Student: What is the starting design, and how does it sit? It is an antibody Fv against a discoidin domain-containing protein from Bradyrhizobium, with each chain numbered sequentially.

Target: MTALTQLIGSEGRAQRAVSPSAVDTSFTLATGGAAQAQLYDSNDATPAADPGGLTASTHAAYDFGAAKSIARVRTITAPTNGFGASVVFAIQYSDTNLTSGFTTASTITVNAGTSQLSDKQIGDFGAHRYWRIVYQSGTTGGNAWLGELTFYERY

Starting design: VH: EVQLLESGGGVVQPGGSLRLSCAASGFTISNSGMNWVRQAPGRGLEWVSAIYRGGGNTYYADSVKGRFTISRDNSKNTLYLQMNSLRAEDTAVYYCAKQPSYDDYPPGGFILIYWGQGTLVTVSS VL: DIVMTQSPLSLPVTPGEPASISCRSSQSLLDNNGPSNVDWYLQKPGQSPQLLIYLTSKRASGVPDRFSGSGSGTDFTLKISRVEAEDVGVYYCMQSRQLPLTFGQGTRLEIK

Predicted complex (target, then binder):
């Protein structure tokens, strides 16, 4: 295998994770307060984020500080509680701010379970500064604990 | 070229400790999820532990929880497995294995795309 | 944990003949985001495992097209259309959807 083909039949552009400079989210820590870096820092020492129940306003929005062309969204459910059932989130972008001006690009289904991977490739919707997931459909019966949310830019 | 080279295996008594190393080259180890998988003599493959990319979330099979610790040293591009309170059942060839990197497009899972050659751990009295 | 169950565990094959290996998961691996995360590995005698098939049906780089994977839900299959001598070894399926990663028991393919 070569560096270009070390991976599985890849035909696309390279992708890399992008860290936000700011977060607006309805997800909270078990210890209280809004989740921030815990959504993207990939650190076991940080508590899993819980929405406190799924509602139309359940969301996690990232400000990337500059326009980014997002190609992929990945979630991993928390190891302890996870998601009790599969839940659909809209993937959206905005040029306005963290809370308004959002347009739907695609969706990701957060698969039921603990430590459960969900990984969604999306089409090219251009570069935008603000990206989020927002609840669309499904119920978990109370468990909706997210361990990680990562956006990948095309570069 | 991606290469993974395990070392540190050997013979230890039950209750003993051993630290395995996996030297990585051809990629930056912190950009990939890294795993340990073991294979007891004459038996199948068993996943042991994983460390995620970036901040280093760690995960363990129930059979090793509390006894084994996965870690990495990014300055040495090396993955480690600290094994304590070893038991006869831990006797196996231990492989390190690489998941796709951040820069890779697009694997959808915890796929183990490259494997090292393995290092043998024998726990016997 | 998701249990992966392979059959057969031993598969003697005449060269040039087809081979088929089954893998069943204890729970559905259907994925609304893309193909199921079921991968196949070949461990040739004296070697480390190597990736053969990923995402149910995609061949890893360098894998001959006589190898194919298929399946959905809980039932997955690896097929070799014409077995060659270099295909001997132990084949493992694995689910790569969630931790812990879990392998099937292995299928030893041997030439009759």

Tutor: The structures and outcomes here are all computed predictions about the interface, not measurements. VH Tyr52 and Phe110 lie against target Ile76 and Leu117, VH Arg53 forms a salt bridge with target Glu148, and VH Tyr102 and Tyr105 rest on target Ala17 and Gln15. The VL loops meet target Thr109, Gln116 and Leu117.

Student: VL Arg97 touches target Asn111 and hydrogen-bonds to Gln116 and, backbone to backbone, Leu117. Does R97K improve binding?

Tutor: No, a regression is predicted. The variant has no reliable placement, so its contacts are unknown. Lysine keeps the charge, which suggests arginine's broader hydrogen-bonding group matters.

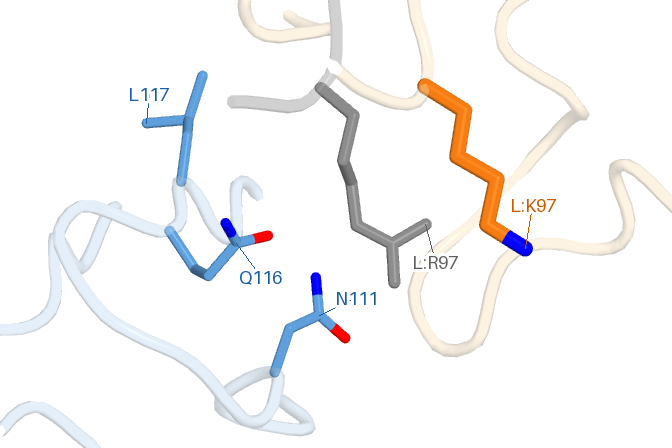
VL R97K near target Asn111, Gln116 and Leu117, with the old side chain gray, the new one orange and target residues blue. Only one of the repeated predictions is pictured each time, with dashes for its possible hydrogen bonds; some don't hold up in repeat predictions, and the text doesn't count them.

Student: Next is VH G54S/Y102D with VL N32D. Gly54 has no steady contact, Tyr102 rests on target Ala17, and Asn32 on target Thr109. Is the effect enhancing, neutral or detrimental?

Tutor: Enhancing, by prediction, so this becomes the best design so far. Ser54 meets target Asn43, Asp102 hydrogen-bonds to target Tyr152, and Asp32 grazes target Thr109 and Lys120. VH Pro106 also gains contact with target Arg72. Acidic groups may suit this arginine-rich face, but no single change can take the credit.

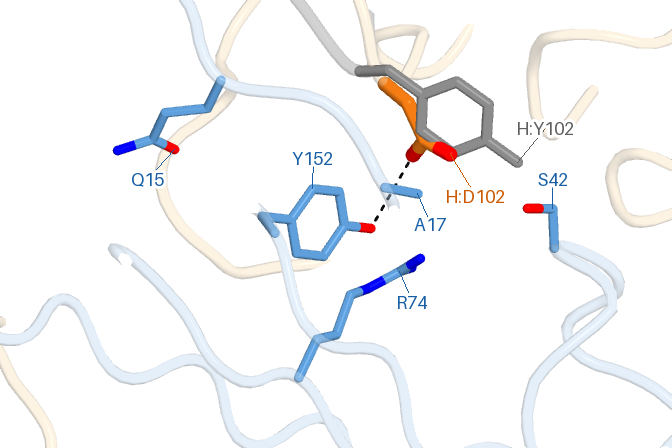
VH Y102D with target Gln15, Ala17, Arg74 and Tyr152.

Student: VH Tyr105 now lies along target Arg13, Ala14 and Gln15, hydrogen-bonding to the Ala14 backbone. Does Y105D help or hurt?

Tutor: It helps in the model and is carried forward. Asp105 sits against target Gly9 and Ala14, while some contacts elsewhere disappear, including VH Asp102's hydrogen bond. The contacts don't explain the gain, though negative charge near target Arg13 may contribute.

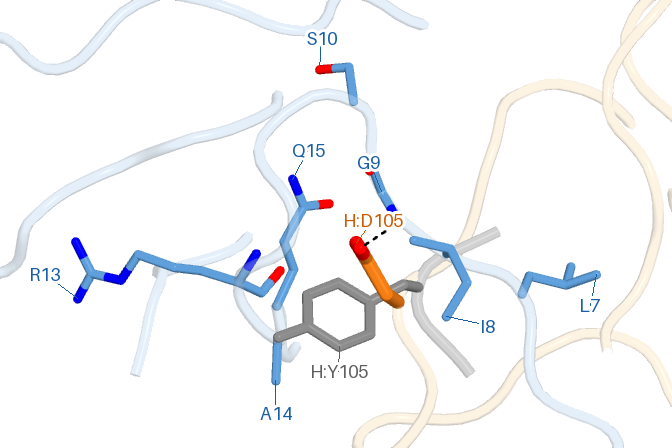
VH Y105D with target Gly9, Arg13, Ala14 and Gln15.

Student: VH Gly109 only brushes target Arg74, Leu117 and Asp119. Is G109S tolerated without loss of affinity?

Tutor: No, predicted affinity falls, even though Ser109 contacts and hydrogen-bonds to target Arg74. Perhaps the loop needs glycine's flexibility or small size more than another hydrogen bond.

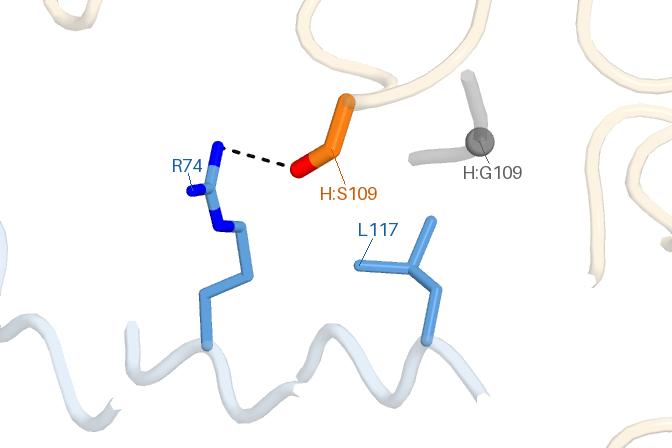
VH G109S with target Arg74 and Leu117, the old binder laid onto the new pose.

Student: VH Phe110 covers target Ile76 and Leu117. Is F110M an improvement?

Tutor: No, a large regression is predicted, and the model cannot place the binder with confidence. Methionine is hydrophobic too, but its flexible chain probably cannot replace a flat ring on this patch.

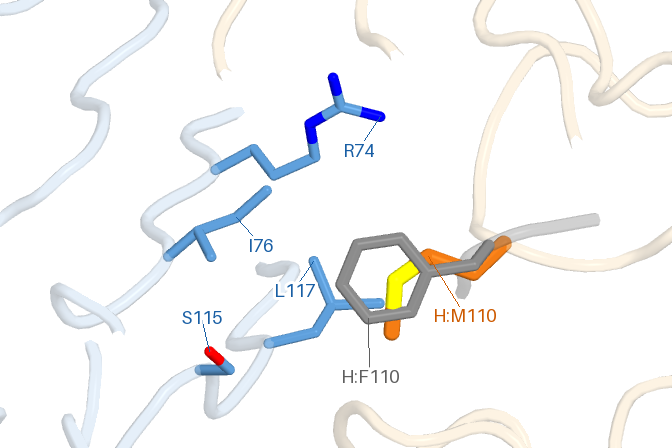
VH F110M with target Arg74, Ile76 and Leu117.

Student: VH Gly56 skims target Asp44. How would you classify G56R?

Tutor: Neutral in the prediction, so glycine stays. Arg56 only grazes target Gln38, Asp44 and Ala45. It forms no salt bridge, suggesting that a nearby opposite charge is not enough.

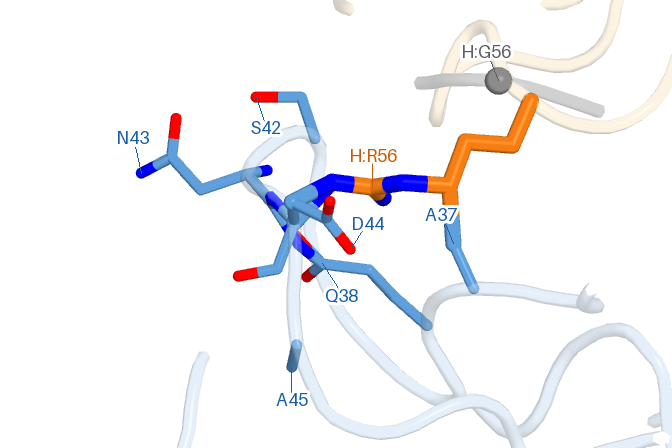
VH G56R with target Gln38, Asp44 and Ala45.

Student: VH Asn57 lightly touches target Ala45 and Pro47. Does N57R help or hurt?

Tutor: Neither, as computed, and asparagine stays. Arg57 makes only glancing contact with target Pro47 and Pro79, which offer its charge no partner.

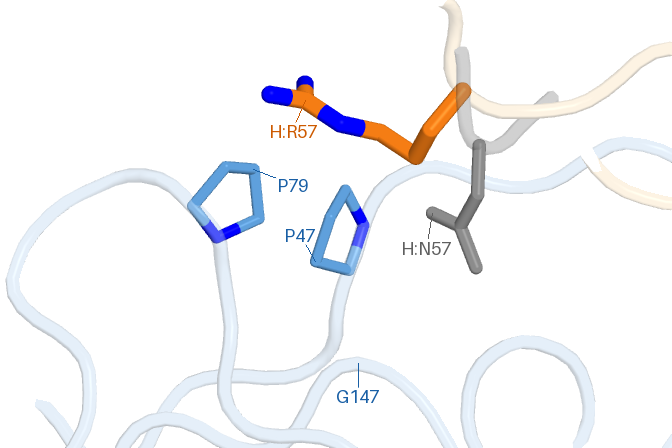
VH N57R with target Pro47, Pro79 and Gly147.

Student: VL Asn33 hydrogen-bonds to the backbone of target Thr109 and nestles against Thr109 and Lys120. Is N33S tolerated?

Tutor: No, predicted affinity drops sharply, and no dependable pose emerges. Serine is polar but may be too short to reach that backbone.

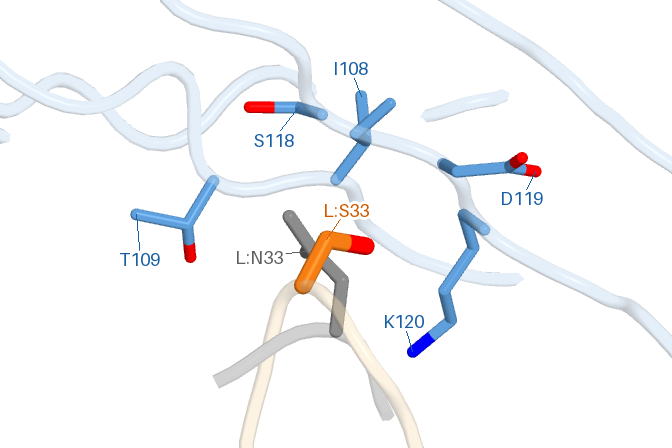
VL N33S with target Ile108, Thr109 and Lys120.

Student: Does VL N33F, replacing that same asparagine beside target Thr109 and Lys120, improve binding?

Tutor: No, it is predicted to be far worse, again with an uncertain placement. The ring adds bulk but cannot supply the amide's hydrogen bond, so shortness is probably not the whole issue.

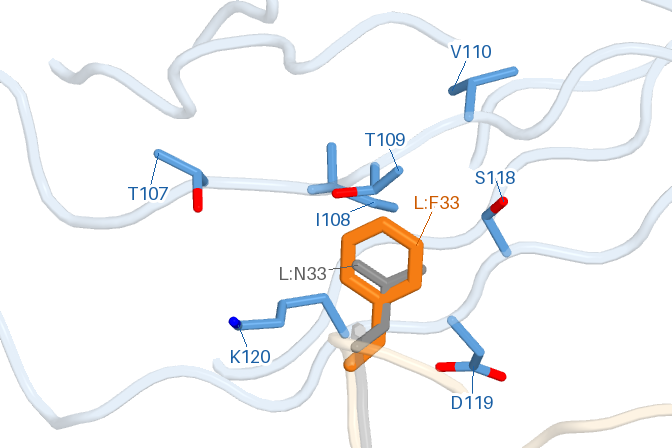
VL N33F laid onto the earlier design's pose, with target Ile108, Thr109 and Lys120.

Student: VH Pro100 has no steady contact with the target. Is P100L enhancing, neutral or detrimental?

Tutor: Detrimental, according to the model. Leu100 reaches target Leu4, but the binder shifts, and VH Tyr59 loses target Pro79 while VH Phe110 loses target Ile76. Proline may hold CDR-H3 in a shape that serves those other contacts.

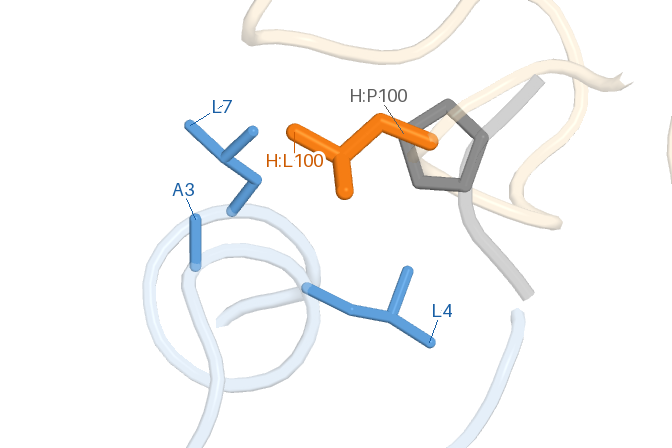
VH P100L with target Ala3, Leu4 and Leu7, the old binder laid onto the new pose.

Student: Now VH D105R with VL S96I/L99R. Asp105 sits against target Gly9 and Ala14, while Ser96 and Leu99 brush target Leu117 and Ser115, respectively. Does this help or hurt?

Tutor: It hurts greatly in the prediction, leaving no trustworthy pose. Positive charge near target Arg13 could be repelled, or the larger VL side chains could crowd the target strand, but these effects cannot be separated.

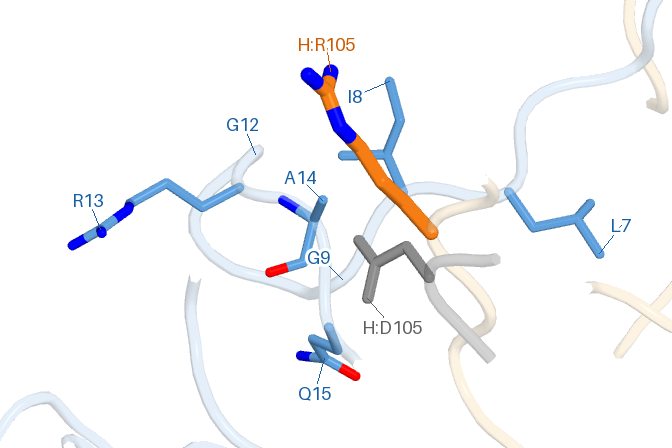
VH D105R with target Gly9, Arg13, Ala14 and Gln15.

Student: Is VL N33M tolerated, in place of the asparagine bonded to target Thr109?

Tutor: No, a large loss of affinity is predicted, with the placement unresolved. Small polar, aromatic and flexible hydrophobic replacements all fare badly, which points to the amide's particular reach and hydrogen bonding.

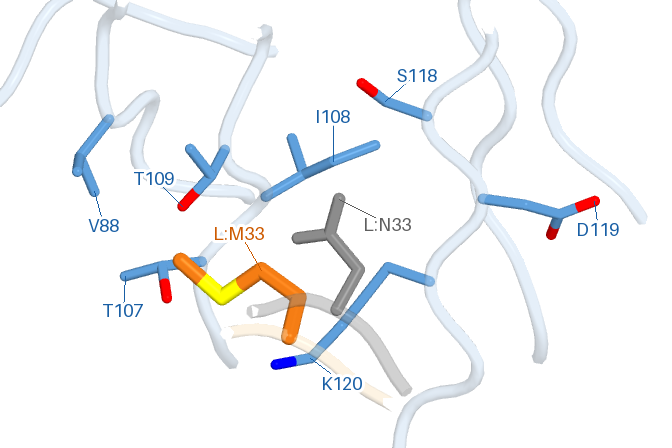
VL N33M laid onto the earlier design's pose, with target Ile108, Thr109 and Lys120.

Student: VH Gln99 makes slight contact with target Arg74. Does Q99E represent an improvement?

Tutor: Yes, a large predicted improvement, making this the best design so far. Glu99 forms a salt bridge with target Arg74, and the pose shifts. VH Tyr59 gains target Ile76, and VH Asp102 hydrogen-bonds to target Tyr155 and, backbone to backbone, Gln15, while VL Asn33 loses target Lys120. Glutamate has nearly glutamine's shape, so the charge probably drives the gain.

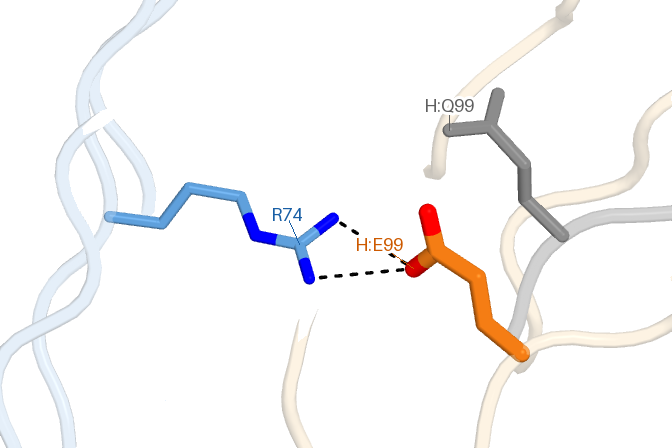
VH Q99E with target Arg74.

Student: Consider VH R53K with VL Q98F/L99V. Arg53 touches target Ala17 and hydrogen-bonds to Ser19 and the Tyr40 backbone. Gln98 hydrogen-bonds to target Gln116, and Leu99 pairs with the target Ser115 backbone and leans on Leu117. How do you classify it?

Tutor: Strongly detrimental, as modelled. Lys53 hydrogen-bonds to target Tyr152 instead, Phe98 only skims target Gln116, and Val99 grazes target Ser115 and Gln116. The binder shifts and, despite some new contacts, loses the VH Glu99 salt bridge and VH Asp102's backbone pairing. The disrupted polar network is a likely cause, though no one change can be blamed.

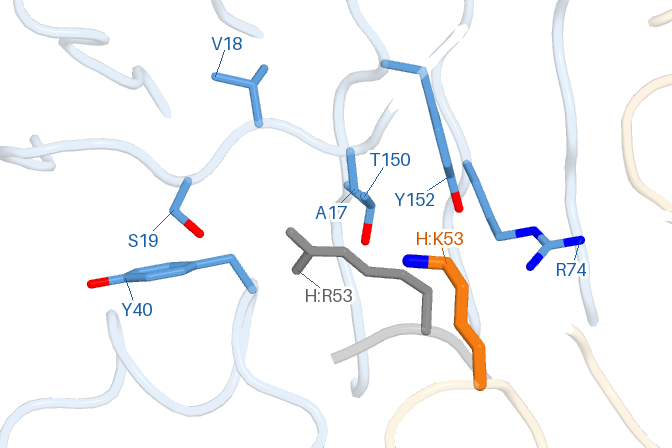
VH R53K with target Ala17, Ser19, Tyr40 and Tyr152.

Student: Which design is best overall?

Tutor: The one carrying VH G54S/Q99E/Y102D/Y105D and VL N32D. It is predicted to bind far better than the start, with a confidently modelled interface.

Final design: VH: EVQLLESGGGVVQPGGSLRLSCAASGFTISNSGMNWVRQAPGRGLEWVSAIYRSGGNTYYADSVKGRFTISRDNSKNTLYLQMNSLRAEDTAVYYCAKEPSDDDDPPGGFILIYWGQGTLVTVSS VL: DIVMTQSPLSLPVTPGEPASISCRSSQSLLDDNGPSNVDWYLQKPGQSPQLLIYLTSKRASGVPDRFSGSGSGTDFTLKISRVEAEDVGVYYCMQSRQLPLTFGQGTRLEIK

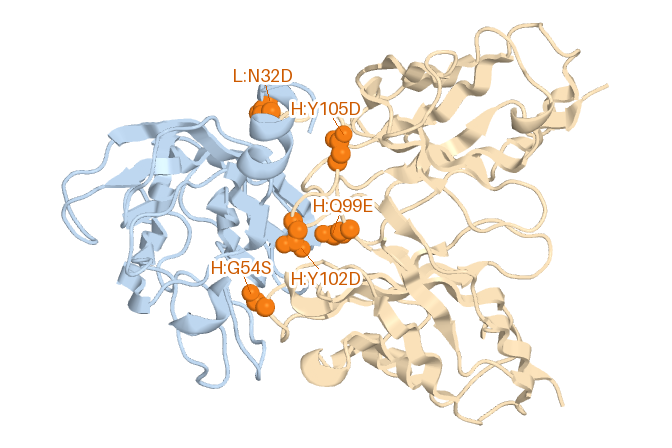
The final complex, with the target pale blue, the binder pale orange and side chains that differ from the start as orange spheres.

Student: What does this target want from a binder?

Tutor: The predictions favor acidic CDR-H3 side chains facing its arginines: VH Glu99 pairs with target Arg74 and, in the final pose, VH Asp105 with target Arg13. They favor aromatic cover for target Ile76 and Leu117, especially from VH Phe110, with VH Tyr52 and Tyr59 also on Ile76. In VL, they favor the Asn33 amide at target Thr109 and arginine at 97, within a loop that hydrogen-bonds along target Ser115 to Leu117. VH Arg53 and VL Gln98 and Leu99 look worth keeping, though they are changed only in combinations.

The predictions argue against replacing VH Pro100 or Gly109 just to add a contact, and against assuming that similar side chains, such as lysine and arginine, are interchangeable. Arginine at VH 56 or 57 brings no predicted benefit.